# Reading a minibinder interface, edit by edit

The target is a heavy metal-binding domain-containing protein from Leuconostoc, possibly just one domain of it: MSVNVVKDAISGIKGILGGKSNSYSEEFSKGRELALVALKSQAALLSANIIIDVCVDYNQFVNSDIMLIVVTARGTAAVIE

The starting binder is a 79-residue miniprotein: MNSKIIDLKIIGSATKNEDGSYTLQVKVVLARVSSEDIDDEIIEKVEKLMEEVLEKYEDELKSSKKVKLTVTVIFKVKN

Predicted complex (target, then binder):
Amino acid sequence: MSVNVVKDAISGIKGILGGKSNSYSEEFSKGRELALVALKSQAALLSANIIIDVCVDYNQFVNSDIMLIVVTARGTAAVIE
Amino acid sequence: MNSKIIDLKIIGSATKNEDGSYTLQVKVVLARVSSEDIDDEIIEKVEKLMEEVLEKYEDELKSSKKVKLTVTVIFKVKN
């Protein structure tokens, strides 16, 4: 039932770099910003005023001359009155 | 500033959870994008496309008071 983002997104490419890649990369920072903005935008469009349980996961896949930046943000949109 | 996003794709699906809530899964795929291309303008484009996904599943999502959101942003760098 839980979301397995990494396996669904781009599992055709090997070379997962994991936590090492999430330290100091501007690419991950921009991806994080985009993912969180998209998460917040979805919640706002649903008329939610809060997102709880927010998690951000980072993955990088490198294969030959291709690098994939994968940033997953998750959370629960809700309304607190 | 170098090159434009050639392929911007958003794919969404909604799954009903056992507790009656919904999980909205959204994948934002940006192909042939460098880190310099991700700015406020790109963020606004993604927000517009997210509205399209929401519209597609509006009935399911409006009936739920809790929606679990998962957003996966994938961009492919030429290097």

The site combines a target helix (E26 to L46) with a target strand (I66 to A78). The binder lays helix 1 against the former and pairs strand 3 with the latter. All structures and outcomes here come from modelling, with no experiment behind them.

Edits always name binder residues. Each mutant is compared with the parent, the best design so far, which changes only when a mutant comes out ahead.

## The strands and the approach to helix 1

What does Q25M+T70D do, on strands 2 and 3? The prediction is essentially unchanged. Neither side chain at 25 holds a target contact. D70 rests against target R74 as threonine did, so placing an opposite charge there brings no evident gain.

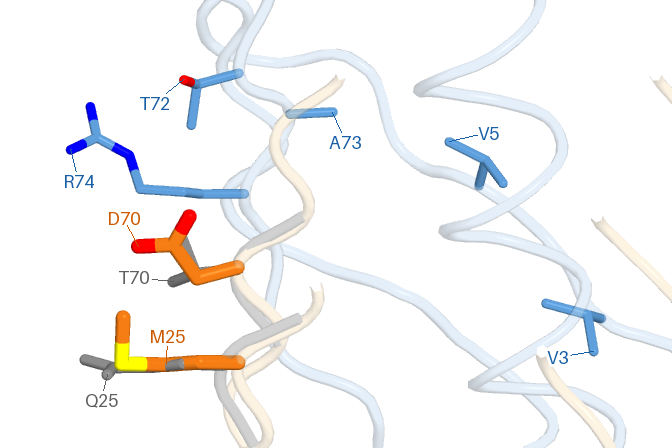
T70D and Q25M with target T72, A73 and R74; in the close-ups, old side chains are gray, new ones orange and target residues blue. In every panel, a dashed line is a polar contact in that particular model; the description keeps to bonds found in a majority of the models.

How does S35I+K68H fare, in a loop and strand 3? It comes out level with the parent. I35 extends serine's contact with target E27 to E26 and K30, while H68 hydrogen-bonds to target T76, which lysine only grazed. Binder L54, however, loses target L46.

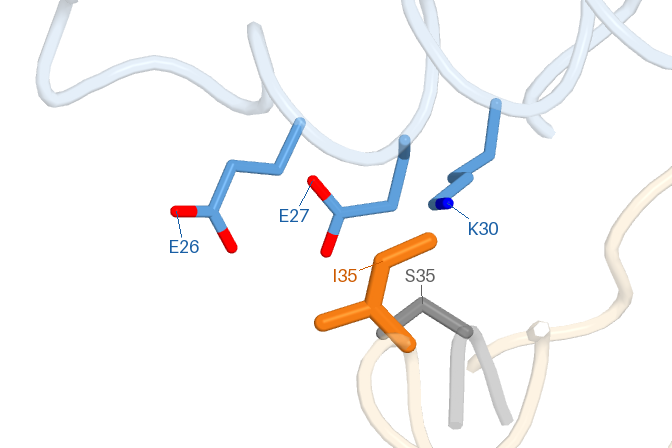
S35I with target E26, E27 and K30.

What follows from T70G+F75V, both in strand 3? The mutant is predicted to bind more weakly, with no reliable placement on the target. F75 lay against target E27, G31 and I69, and T70 against R74. Losing the ring could leave a hollow, and glycine could loosen the strand.

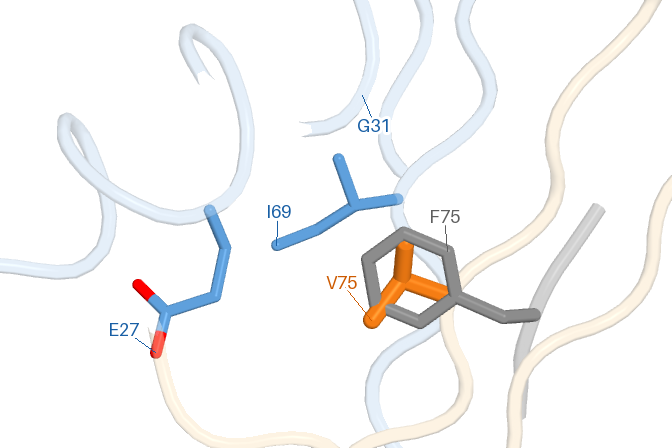
F75V with target E27, G31 and I69.

What about Q25V+I43M, in strand 2 and helix 1? Predicted binding stays about the same. Position 25 again makes no steady contact. Methionine keeps isoleucine's contact with target L34 but trades V37 for E33, and the binder shifts.

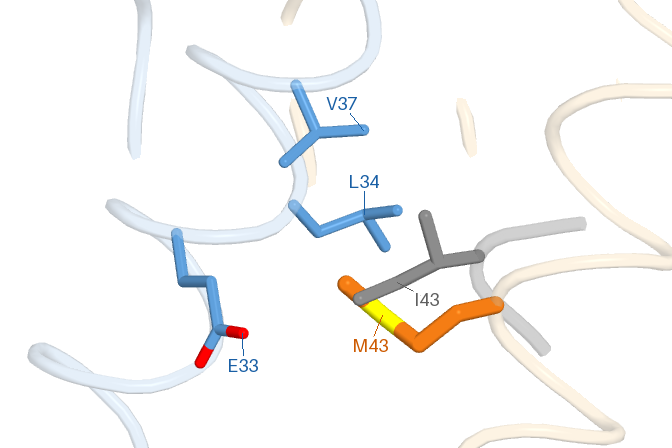
I43M with target E33, L34 and V37.

How do the strand 3 neighbors F75A+K76I fare? This mutant is expected to be a weaker binder, and its position is uncertain. It removes the F75 ring and replaces the lysine that lay across target I66 and L68. The ring is again a suspect, though neither edit is isolated.

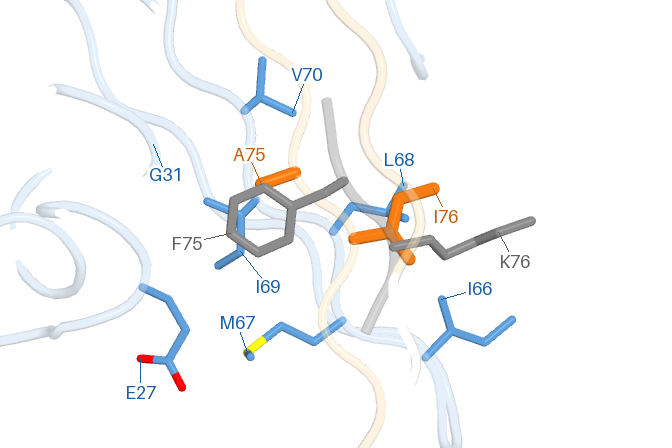
F75A and K76I laid onto the parent's pose, with target E27, G31 and I66 to V70.

What does K68H+T72I do to the same strand? It leaves the prediction about even. H68 again bonds to target T76, but isoleucine has no hydroxyl to preserve the hydrogen bond with target T72, and only brushes that stretch. Gain and loss may cancel.

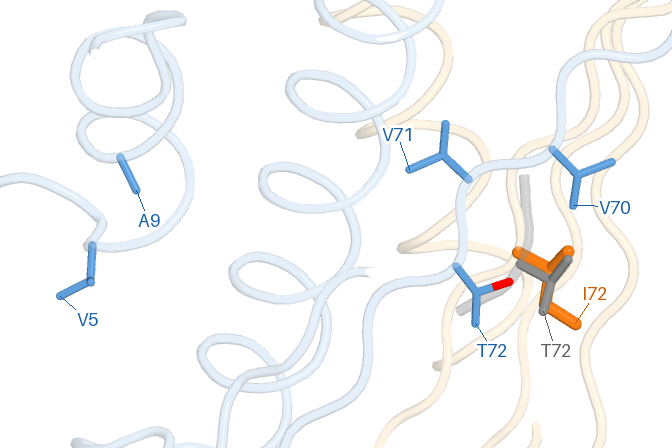
T72I with target V70, V71 and T72.

## Along strand 3 and the far end of helix 1

Where does E58I+V77L land? It comes out ahead in the prediction and becomes the parent. E58 had no steady partner, whereas I58 lightly meets target L45 and L46. L77 retains valine's backbone bond and contact with target M67, and binder K62 gains a hydrogen bond to target S47. Extra nonpolar surface may help, but the credit belongs to the pair.

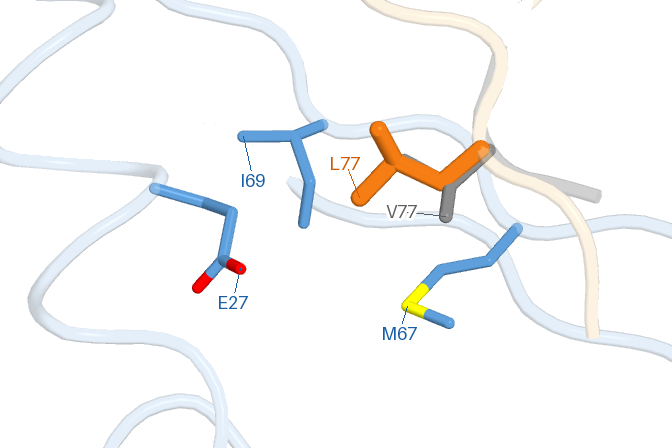
V77L with target E27, M67 and I69.

What comes of V73M+F75Y, in strand 3? The mutant is predicted to bind far more weakly. M73 keeps valine's contacts with target L34 and A35; Y75 keeps G31 and I69 and adds L34. Binder K62 loses its bond to target S47. These changes hardly explain so large a drop, though the bulkier side chains may crowd the target helix.

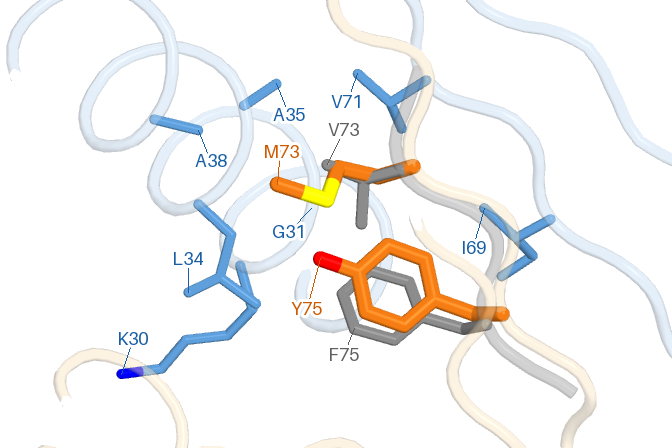
F75Y and V73M with target G31, L34, A35 and I69.

How does V26L+L77F compare, on strands 2 and 3? It ties with the parent in the prediction. Position 26 remains marginal, skimming target Q42 and now A38. F77 reaches beyond target M67 to E27 and I69, so a ring seems to fit here without evident benefit.

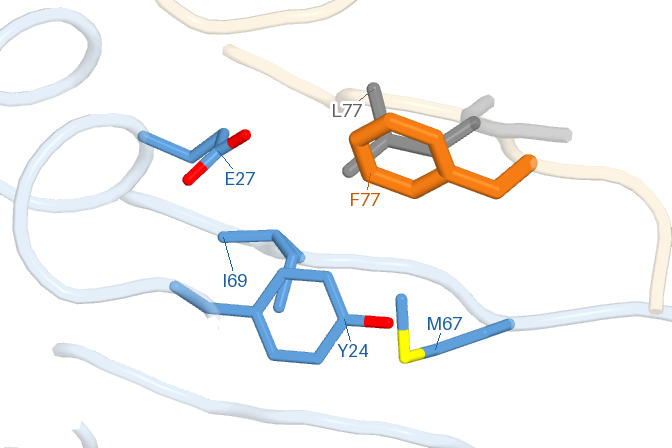
L77F with target Y24, E27, M67 and I69.

And K66Q+K68Y, early in strand 3? Little changes in predicted binding. Both new side chains settle against target T76, which the lysines only skirted. Binder D40 also nears target E33, a like-charge pairing that may offset any gain.

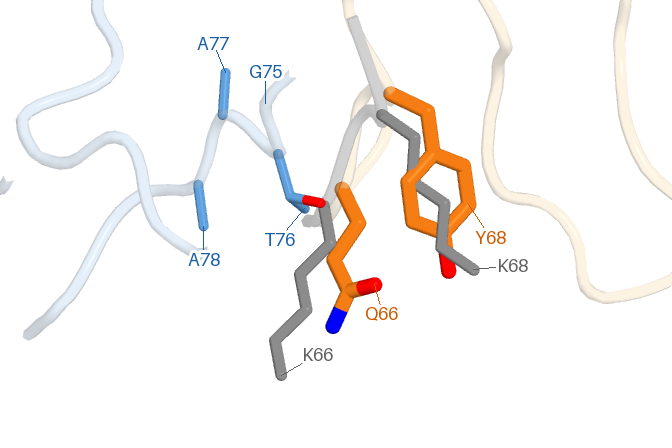
K66Q and K68Y with target G75, T76, A77 and A78.

## The middle of helix 1 and the strand beside it

What is the effect of M50S+K68H? The mutant is predicted to bind more tightly and is carried forward. Serine largely gives up methionine's contacts with target A38 and Q42, while H68 bonds to target T76. Binder E51 takes over from E47 in hydrogen-bonding to target S41. K68H gave no net gain in earlier pairings, which hints that the smaller residue at 50 lets the helix settle, without proving it.

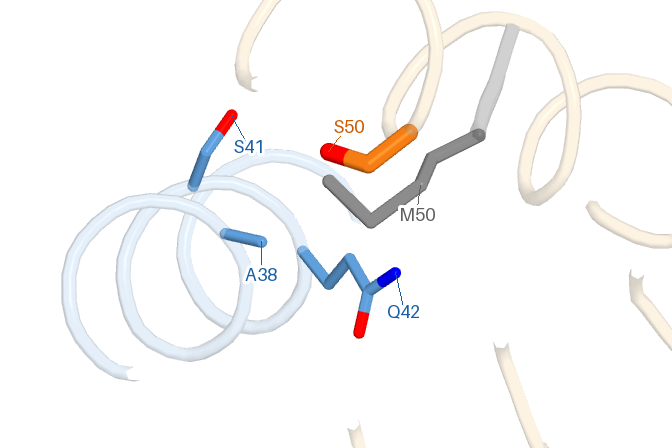
M50S with target A38, S41 and Q42.

How does E51Q+V67T fare, in helix 1 and strand 3? It falls far behind in the prediction and docks differently. Q51 keeps target L45 but loses the S41 hydrogen bond. T67 loses valine's contact with target L46 and its backbone bond to A77. A hydroxyl may suit that nonpolar spot poorly, though either edit could be responsible.

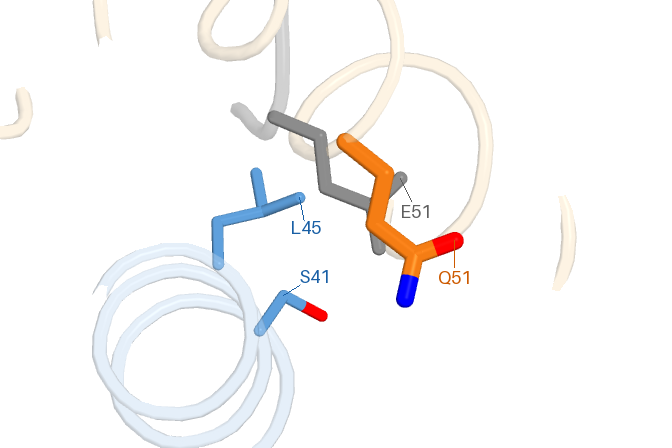
E51Q with target S41 and L45.

What happens with V71L+V73K, mid-strand? A weaker binder is expected, again in a different pose. The valines covered target L34, A35, A38 and L39 and made backbone bonds to target A73 and V71. Now L71 only grazes target L45, and K73 has no steady partner. This nonpolar surface probably disfavors a long, charged side chain.

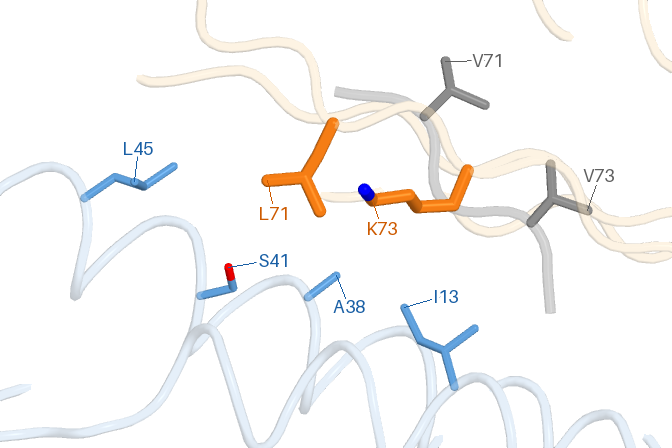
V71L and V73K, with the parent laid onto the new pose, beside target A38, S41 and L45.

Where does E47G+L69V land, in helix 1 and strand 3? It comes out behind in the prediction. Glycine nearly abandons target V37 and S41 and may destabilize the binder's helix. The shorter V69 keeps target L39 and Q42 but no longer reaches A43 or A77, plausibly underfilling that pocket.

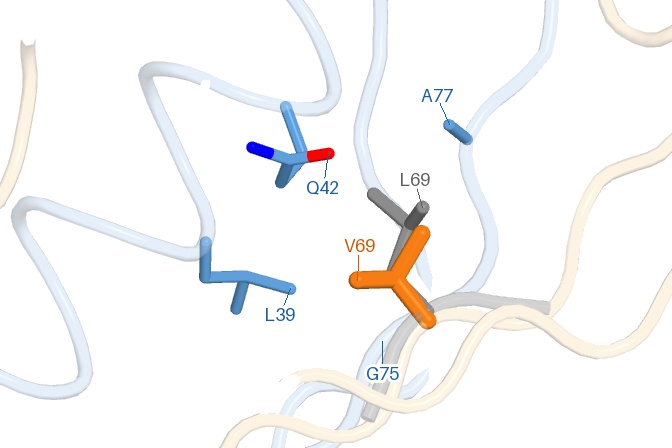
L69V, with the parent laid onto the new pose, beside target L39, Q42, G75 and A77.

## Facing the target helix

What does L54F+F75T do? The mutant is predicted to bind more weakly. F54 meets the same target residues as leucine: Q42, L45 and L46. T75 retains the backbone bond to target I69 but loses the ring's contacts with K30, G31, L34 and I69. Every mutant replacing F75 has fallen behind, suggesting a close fit, although each carries another edit.

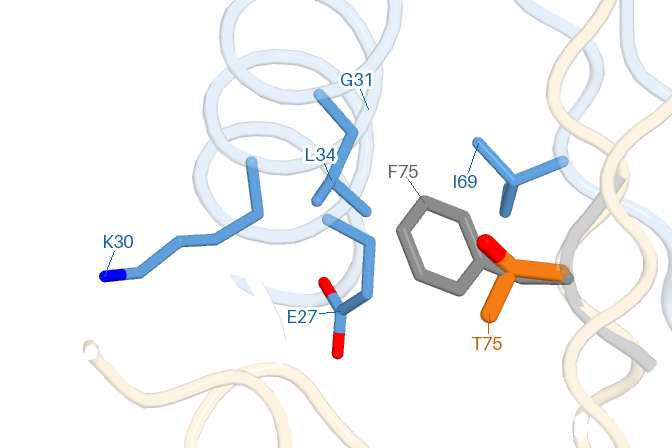
F75T with target E27, K30, G31, L34 and I69.

How does I43Q+I58L compare, within helix 1? Predicted binding is much the same. Glutamine keeps target L34 while dropping E33 and V37, and L58 skims target L45 and L46 as isoleucine did. Both positions appear tolerant.

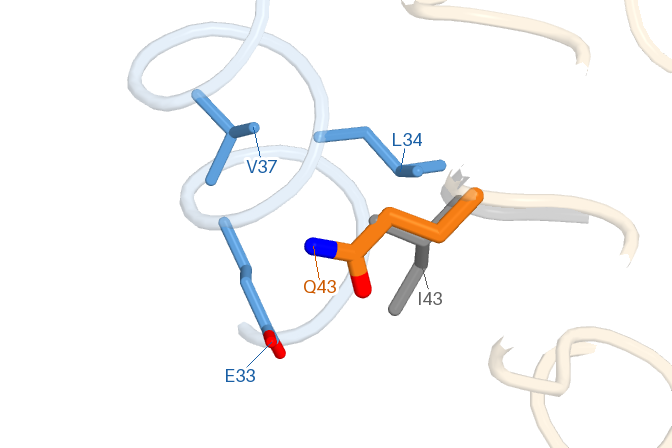
I43Q with target E33, L34 and V37.

What about E47L+L54V, in the same helix? It is expected to be a stronger binder and becomes the parent. Leucine keeps target V37 and trades S41 for A38, a good chemical match for a nonpolar side chain. V54 retains target Q42, L45 and L46 with less bulk, and binder S50 gains a hydrogen bond to Q42. The helices may nest better, though the edits' shares are unknown.

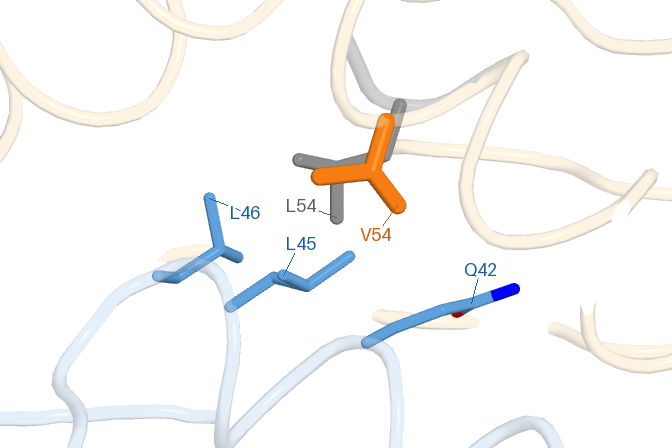
L54V with target Q42, L45 and L46.

## What this target wants

The best design carries E47L+M50S+L54V+E58I+K68H+V77L and comes out far ahead of the start, with a confidently predicted interface: MNSKIIDLKIIGSATKNEDGSYTLQVKVVLARVSSEDIDDEIIEKVLKLSEEVVEKYIDELKSSKKVHLTVTVIFKLKN

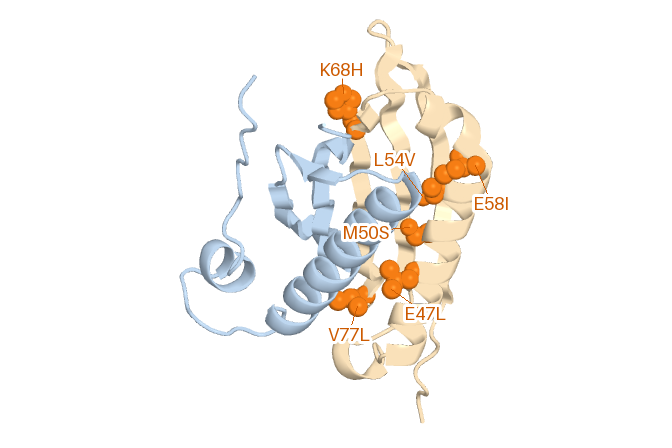
The final complex, with the target pale blue, the binder pale orange and side chains that differ from the start as orange spheres.

The predictions favor a strand paired backbone to backbone with the target through binder positions 67, 69, 71, 73, 75 and 77. Its side chains are nonpolar: valines at 67, 71 and 73, leucine at 69 reaching target A43 and A77, phenylalanine at 75 over target G31, and leucine or phenylalanine at 77.

On helix 1, they favor leucine at 47 against target V37 and A38, small residues at 50 and 54, and an aliphatic residue at 58. Hydrogen bonds complete the interface, from binder S50, E51, K62 and H68 to target Q42, S41, S47 and T76, respectively. Binder positions 25, 35, 43 and 66 appear forgiving.

The predictions argue against replacing F75, putting polar residues at 67 or 73, enlarging 54, 71 or 73, shortening 69, and using glycine at 47 or 70. These preferences are inferred from paired edits, and added contacts alone often bring no predicted gain.